# Side-chain edits in a nanobody against a DUF7674 domain-containing protein

The site on this DUF7674 domain-containing protein from Bacillota poses a problem of mixed chemistry. Its helices display aromatic and aliphatic side chains among acidic and basic ones, so a binder must cover nonpolar surface while accommodating the charges beside it. The binder here is a nanobody (VHH), and each trial ranks a variant against the running best from which it is made. All structures and effects on binding are predictions, as none of these nanobodies has been made or assayed.

Target sequence: MKYCNLSKELIICIPELRTIYEQELELWDGEDPGAHNIFGDVLNPFLIQELRKNIKGELLERIFEFLEKMATSNDVLVKEVLGCTVLERIGDDKAILKKAEKYMKKETKKISEEIENGWRK

Starting nanobody: DVQLVESGGGLVQPGGSLRLSCAASGFSVIYAILGWFRQAPGKEREFIGTIAFLSGETWYAVSEKGRFTISRDNSKNTLYLQMNSLRPEDTAVYYCARARDSLGREEPDYWGQGTLVTVSS

Predicted starting complex, target first:
Amino acid sequence: MKYCNLSKELIICIPELRTIYEQELELWDGEDPGAHNIFGDVLNPFLIQELRKNIKGELLERIFEFLEKMATSNDVLVKEVLGCTVLERIGDDKAILKKAEKYMKKETKKISEEIENGWRK
Amino acid sequence: DVQLVESGGGLVQPGGSLRLSCAASGFSVIYAILGWFRQAPGKEREFIGTIAFLSGETWYAVSEKGRFTISRDNSKNTLYLQMNSLRPEDTAVYYCARARDSLGREEPDYWGQGTLVTVSS
């Protein structure tokens, strides 16, 4: 998994995001938003809304499987999108974080805990 | 506690250069996007640019092409803004911030106290 393909891979794995993704691209008027903006503007609101519904489903499992692929990537830029943009935003709301932790895999959870421990000190 | 402390401001003549520093503490910078903003008297805060701390990748406001450079020192948890070819209109309070996105579209969640830069003959 590489940074340059990250947004395309997201939409392939989570096609439910395609409409929101296309709307976001229109706001950028032909410019590339970059992965931080796609994950921040497209994935994050969708993911937070799904976590609030508190409905068990394969959608959330697929999303967190994708995040675990990001967490295990050798590309440091991919890990930055996961940590700086996705997990930081999830951590803003403790109730959302608690729900998300049920789905986090091993490496995603390690990064989330590192972020949260930094804030508490 | 989370702290962002700017330093390096002062009086400089037009055409001069200045390097601002921002010391970050109280959170994990490794998964942070940090940024520089400024506010001229009577104006709204203006985005200058951001850096992802782990990789060092930077993003700049379109208006800030070529004169300003953002860098960081991982060993010191410090963010820098190198400003060259300074003009009187660069006079402002310069703020370090923890950004929520790479292009400064969302309000940062933490701000430094600012450092004053005055460009005058």
């Amino acid at each position: 998994m590489k940074y340059c393909n990250l947004s395309k891979e997201l939409i392939i794995c989570i096609p439910e995001l395609r409409t929101i993704y296309e709307q976001e691209l229109e706001l950028w008027d032909g410019e590339d938003p970059g992965a931080h903006n796609i994950f921040g503007d497209v994935l994050n609101p969708f993911l937070i809304q799904e976590l609030r519904k508190n409905i068990k489903g394969e959608l959330l499992e697929r999303i967190f499987e994708f995040l675990e692929k990001m967490a295990t990537s050798n590309d440091v830029l991919v890990k930055e999108v996961l940590g700086c943009t996705v997990l930081e935003r999830i951590g803003d709301d403790k109730a959302i974080l608690k729900k998300a932790e049920k789905y986090m895999k091993k490496e995603t959870k390690k990064i989330s805990e590192e972020i949260e421990n930094g804030w508490r000190k | 506690d989370v702290q962002l402390v700017e330093s390096g401001g002062g009086l400089v003549q037009p055409g001069g250069s200045l390097r601002l520093s921002c010391a970050a503490s109280g959170f994990s910078v490794i998964y942070a996007i940090l940024g520089w903003f400024r506010q001229a008297p009577g104006k709204e805060r203006e985005f200058i640019g951001t850096i992802a701390f782990l990789s060092g990748e930077t993003w700049y406001a379109v208006s800030e092409k070529g004169r300003f450079t953002i860098s960081r020192d991982n060993s010191k948890n410090t963010l820098y803004l190198q400003m060259n070819s300074l003009r009187p209109e660069d006079t402002a309070v310069y703020y370090c911030a923890r950004a929520r996105d790479s292009l400064g579209r969302e309000e940062p969640d933490y701000w430094g106290q600012g450092t004053l830069v005055t460009v005058s003959s």

Numbering is sequential along each chain and follows no antibody scheme. In the starting model, CDR1 lies against target G83, C84 and the stretch from I111 to W119, while CDR2 gathers around target E80. CDR3 reaches target W28, N37 and the charged group of E88, R89 and D92.

## Trial 1: S102->P

Binder S102, in CDR3, donates or accepts a hydrogen bond at target N37. With proline in its place, predicted affinity increases, and the edit is carried forward. P102 rests against target H36, while the hydrogen bond and the contact of binder L103 with N37 disappear. The ring probably repays these losses through packing and by restricting the loop's backbone.

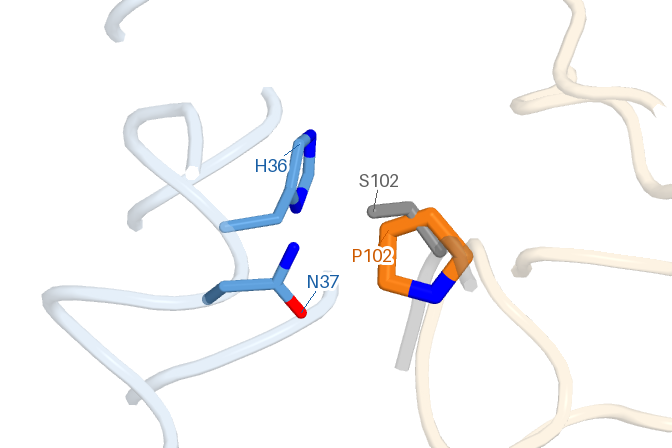
S102->P beside target H36 and N37, with the old side chain in gray, the new one in orange and target residues in blue. These views use one predicted model apiece and draw its polar contacts as dashes; the text goes by what most predictions agree on, which may be fewer bonds.

## Trial 2: R100->Y

Tyrosine replaces CDR3 residue R100, which forms a salt bridge with target D92 despite lying near the like charge of target R89. The predicted effect is strongly negative, and R100 stays. The variant has no reliable modelled pose, so its contacts cannot be described. Loss of the charge pair with D92 is a plausible cause.

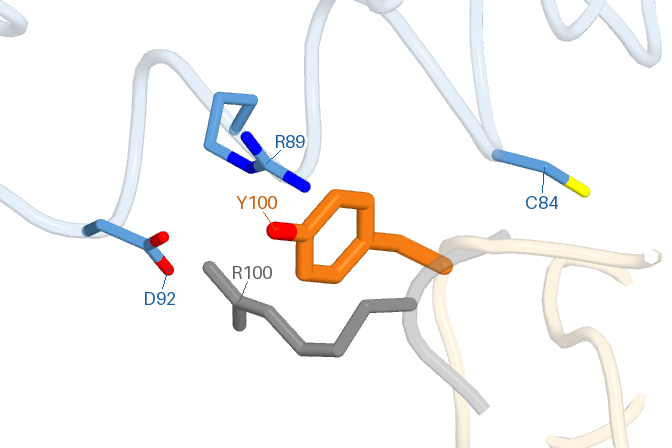
R100->Y laid onto the earlier design's pose, with target C84, R89 and D92.

## Trial 3: A52->L

In CDR2, A52 lies against target E80. The leucine variant scores above the running best and takes its place. L52 keeps the E80 contact, binder E57 is no longer close to that acid, and binder W59 leaves target H36. The larger side chain may fill space better, and reduced repulsion between the glutamates may also help.

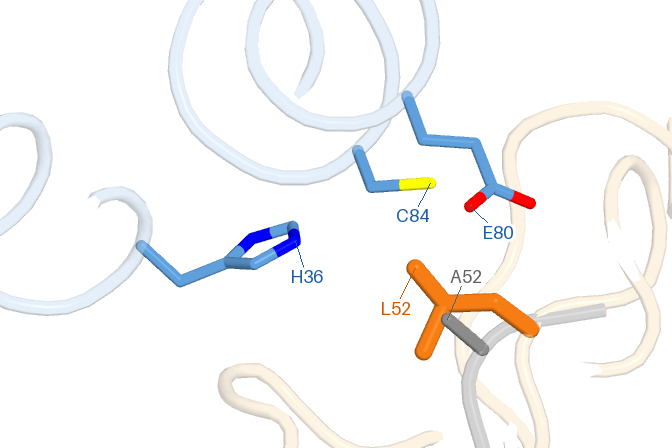
A52->L with target H36, E80 and C84.

## Trial 4: P102->S and R105->K

This trial makes two CDR3 edits. Beforehand, P102 contacts target H36, while R105 lies on target W28, hydrogen-bonds to N37 and pairs with D41. Predicted binding is greatly reduced, and neither edit is kept.

S102 only grazes H36, and K105 retains just the D41 salt bridge. Binder W59 regains H36, but binder V2 loses target W119. Lysine preserves the charge without arginine's flat, hydrogen-bonding guanidinium group, although this trial cannot separate that loss from the loss of proline.

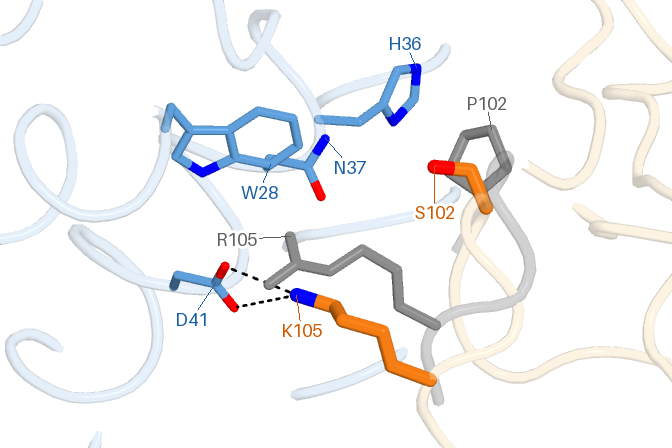
P102->S and R105->K with target W28, H36, N37 and D41.

## Trial 5: E106->G

CDR3 residue E106 forms a salt bridge with target R89 but also sits near the acidic target D41. On replacement with glycine, predicted binding is essentially unchanged, so E106 remains. G106 makes no consistent target contact. Binder R100 gains packing and a backbone hydrogen bond with R89, and binder E57 again approaches target E80. The attractions and repulsions exchanged may roughly cancel.

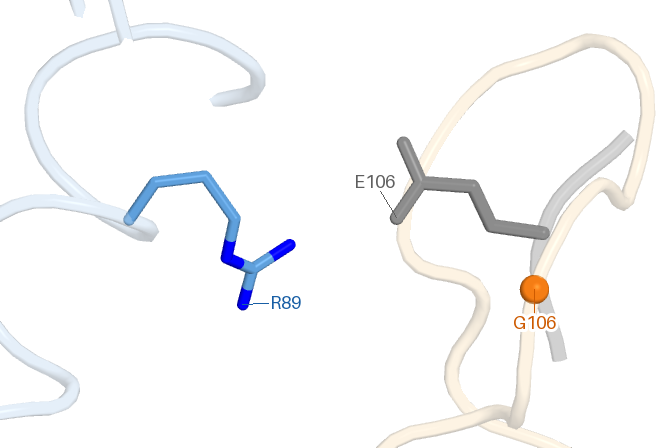
E106->G with target R89.

## Trial 6: S55->K

S55, in CDR2, hydrogen-bonds to target E80 through both its backbone and its side chain. Lysine here is predicted to impair binding severely, and serine is retained. No dependable pose emerges. Although lysine complements the charge of E80, its long chain probably cannot reproduce the close geometry of the serine hydroxyl.

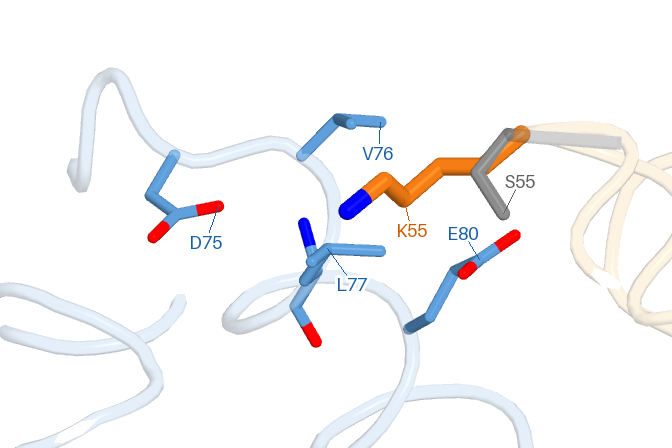
S55->K laid onto the earlier design's pose, with target D75, V76, L77 and E80.

## Trial 7: R98->W

Binder R98, in CDR3, pairs with target E88 and lies against target W119. Predicted affinity decreases with tryptophan, and the edit is dropped. W98 still contacts W119 but forms no salt bridge, suggesting that aromatic surface does not make up for the missing charge.

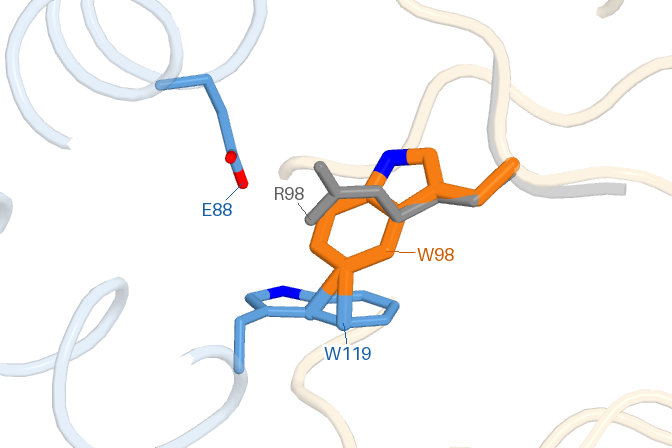
R98->W with target E88 and W119.

## Trial 8: A32->S

A32, in CDR1, makes only glancing contact with target C84. The predicted effect of serine is positive, and S32 joins the running best. It touches C84 just as lightly, so the contacts do not explain the gain.

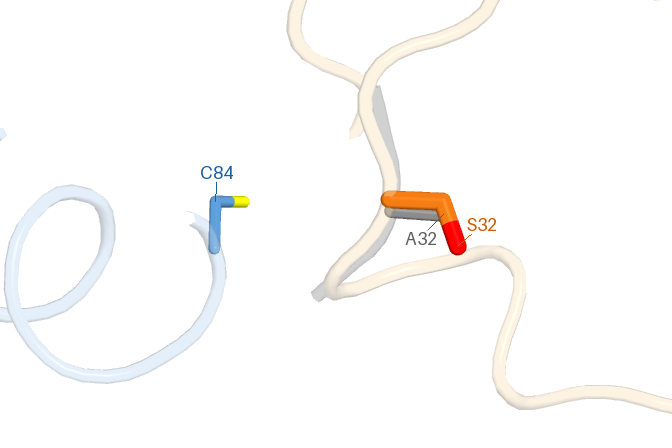
A32->S with target C84.

## Trial 9: Y31->T and S55->R

Before these edits, CDR1 residue Y31 covers target G83, I111, E114 and I115, and CDR2 residue S55 hydrogen-bonds to target E80. The double variant scores far below the running best and is discarded. Its placement is too uncertain to assign contacts. Arginine may share the difficulty of lysine at position 55, and threonine offers less surface than tyrosine, but neither edit can be singled out.

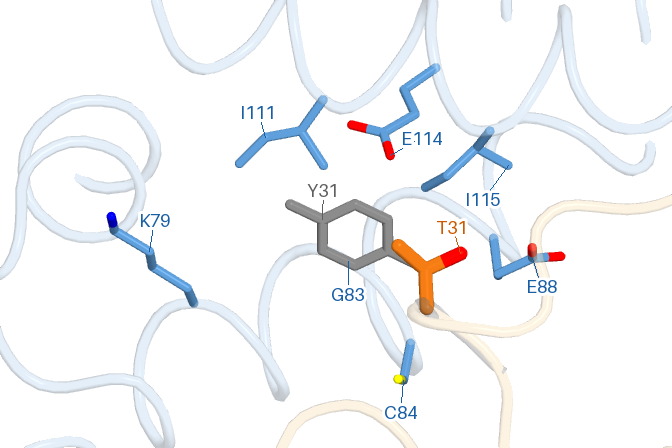
Y31->T laid onto the earlier design's pose, with target K79, G83, C84, E88, I111, E114 and I115.

## Trial 10: L103->N

In CDR3, L103 leans on target W28. Asparagine is predicted to improve binding and is carried forward. N103 trades the W28 contact for a hydrogen bond to target N37. The position appears better served by a polar partner for that amide than by nonpolar contact with the indole.

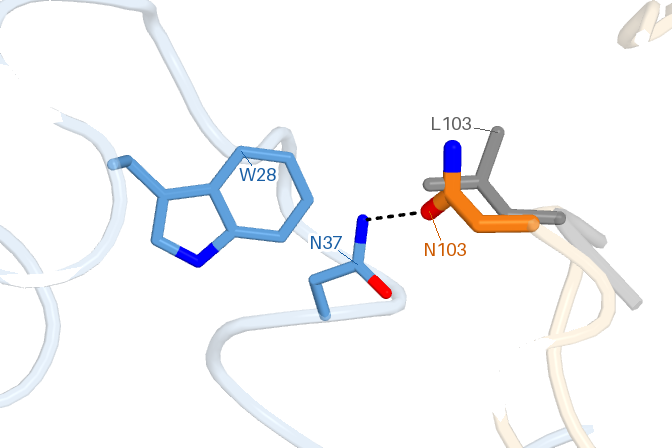
L103->N with target W28 and N37.

## Trial 11: P102->S

Binder P102, which sits against target H36, now returns to serine as a single edit. Predicted affinity decreases sharply, and proline stays. S102 scarcely reaches H36, and binder R105 loses its hydrogen bond to target N37. Proline may therefore support its neighbors as well as supply a contact. Its removal could also account for trial 4, leaving the effect of R105->K alone unknown.

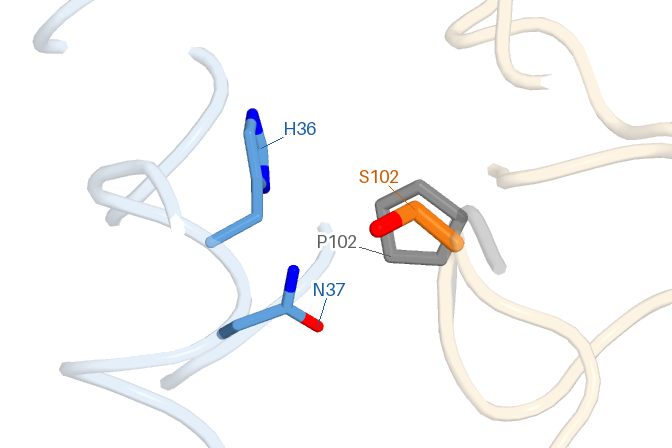
P102->S with target H36 and N37.

## Trial 12: R100->N

Binder R100 still pairs with target D92 and lies close to target R89. The asparagine variant scores far below the running best and is not kept. N100 hydrogen-bonds to R89, but the D92 salt bridge is gone. Binder R105 also loses its bonds to target N37 and D41, and binder E106 its bridge to R89. Together with the tyrosine result, this suggests that the pairing with D92 anchors much of CDR3.

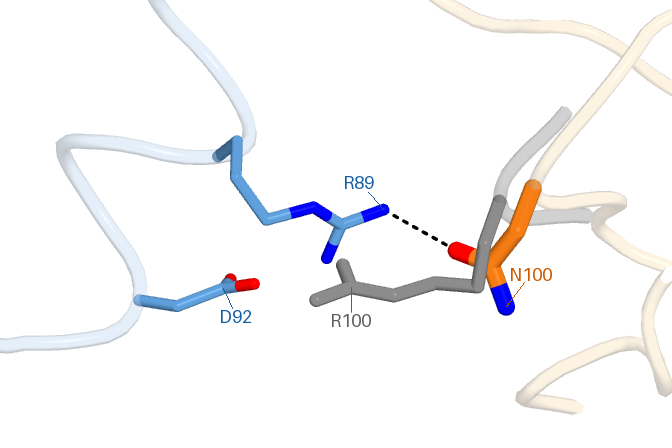
R100->N with target R89 and D92.

## Trial 13: S28->N

CDR1 residue S28 brushes target E114, I115 and G118. With asparagine the predicted effect is about neutral, and S28 remains. N28 contacts E114 and I115 and hydrogen-bonds to the E114 backbone, while binder Y31 loses its E114 contact. One residue seems to gain at the other's expense.

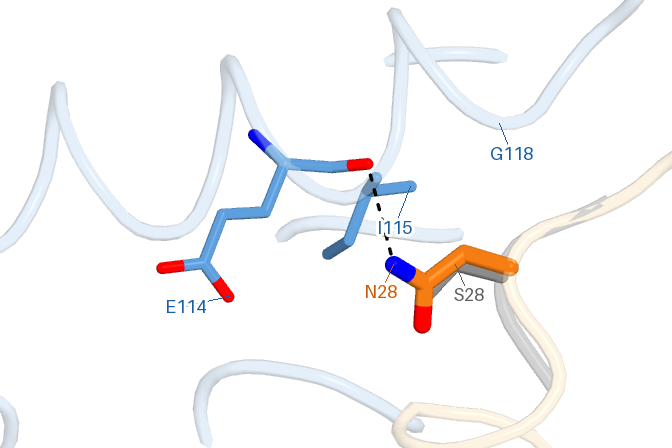
S28->N with target E114, I115 and G118.

## Trial 14: S28->F

The same serine, at the fringe of target E114, I115 and G118, becomes phenylalanine. Predicted binding is reduced, so the running best stands. F28 lies on E114 and I115, and binder Y31 exchanges E114 for target C84. Like asparagine, the ring may compete with Y31, but it brings more bulk and no compensating hydrogen bond.

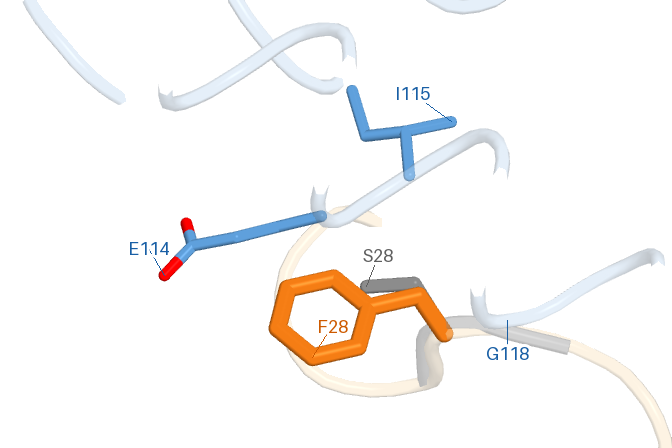
S28->F with target E114, I115 and G118.

## Trial 15: Y31->H

Histidine replaces binder Y31, whose ring spans target G83, I111, E114 and I115. The variant scores about level with the running best, and tyrosine is retained. H31 keeps the I115 contact and hydrogen-bonds to E114. That polar interaction may offset the narrower coverage of the smaller ring.

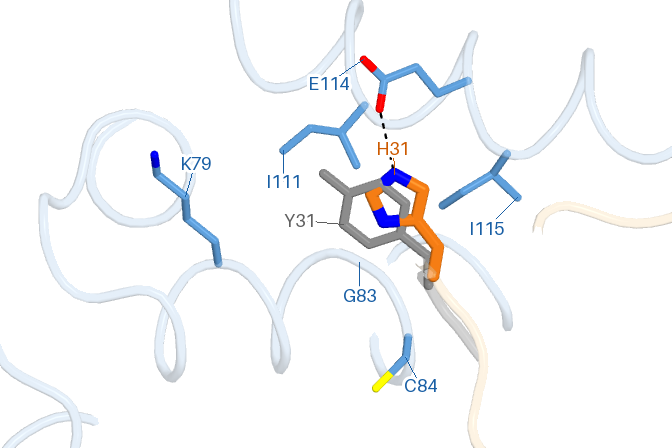
Y31->H with target K79, G83, C84, I111, E114 and I115.

## Trial 16: S32->D

Binder S32 is in marginal contact with target C84 and E88. Aspartate is predicted to impair binding and is not adopted. D32 contacts target W119 and hydrogen-bonds to it. Binder F27 now rests against target G118 but loses their backbone-to-backbone hydrogen bond. This loss, perhaps with the cost of placing a carboxylate near E88, may outweigh the new contacts.

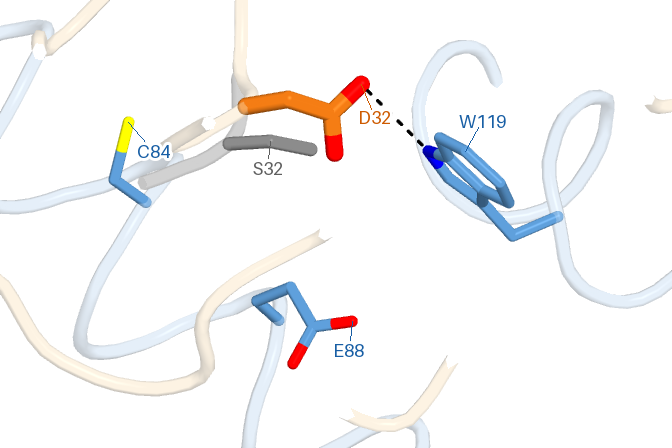
S32->D with target C84, E88 and W119.

## Trial 17: S32->W

Binder S32, still only skimming target C84 and E88, next becomes tryptophan. The predicted effect is negative, and serine stays.

W32 reaches target E88, I115, G118 and W119. Binder S28 gains packing and a hydrogen bond with target E114, and binder E57 bonds to target Y3. However, binder V2 and F27 both lose W119, and F27 loses its backbone bond to G118. Both larger replacements at position 32 break that bond, suggesting that a small residue lets CDR1 seat properly.

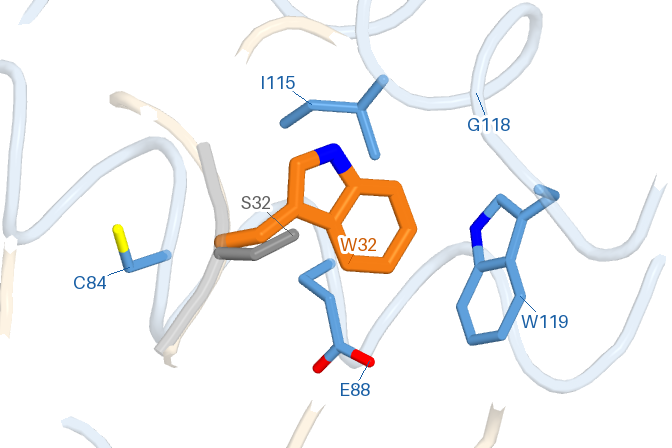
S32->W with target C84, E88, I115, G118 and W119.

## Trial 18: E57->R and N103->D

In the running best, CDR2 residue E57 lies near the like charge of target E80, and CDR3 residue N103 hydrogen-bonds to target N37. With both edits, predicted binding is improved, and both are kept.

R57 lies against target Y3 and hydrogen-bonds to it, while D103 maintains the bond to N37. Binder W59 regains target H36, and binder L54 loses its backbone hydrogen bond to E80. Relief of repulsion and the Y3 contact are plausible contributors, but the edits are not tried separately, so the gain belongs to the pair.

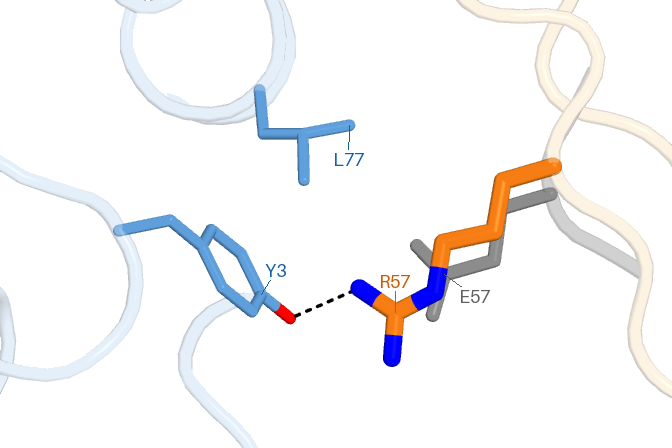
E57->R with target Y3 and L77.

## The design with A32->S, A52->L, E57->R, S102->P and L103->D

The variant from trial 18 is the overall best. In predicted binding it scores far above the starting nanobody, and its interface is modelled with confidence.

Final nanobody: DVQLVESGGGLVQPGGSLRLSCAASGFSVIYSILGWFRQAPGKEREFIGTILFLSGRTWYAVSEKGRFTISRDNSKNTLYLQMNSLRPEDTAVYYCARARDPDGREEPDYWGQGTLVTVSS

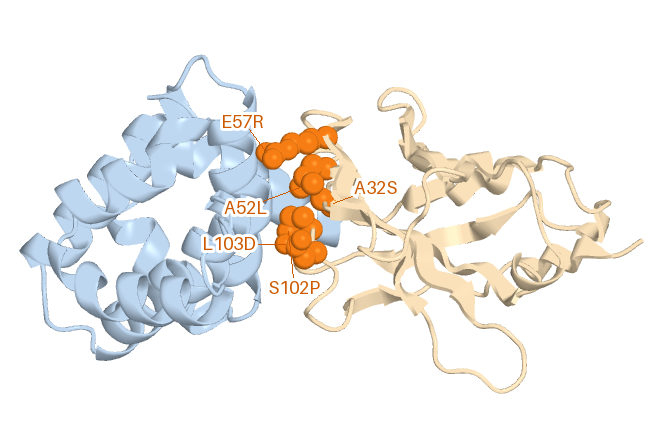
The whole final complex, with the target in pale blue, the binder in pale orange and side chains that differ from the start as orange spheres.

## What this target wants from a binder

The predictions favor a CDR3 that meets the target's acids with arginine: R100 at D92, R98 at E88 and R105 at D41. The evidence is strongest for R100, whereas R105 is never edited alone. They also favor proline at binder position 102, against target H36, and a short hydrogen-bonding side chain at 103, facing target N37.

In CDR2, the preferred arrangement places leucine at 52 and serine at 55 around target E80. Arginine at 57, beside target Y3, is favored in combination with D103. In CDR1, the models accept tyrosine or histidine at 31 and serine or asparagine at 28, and they prefer serine at 32. Binder V2, F27, R98 and Y110 surround target W119, and the F27 backbone bonds to target G118.

The predictions argue against removing the positive charge at binder positions 98 or 100, returning 102 to serine, or placing a long basic side chain at 55. They likewise disfavor a bulky aromatic at 28 or 32 and aspartate at 32. At these two CDR1 positions, added contacts displace existing ones and bring no predicted gain.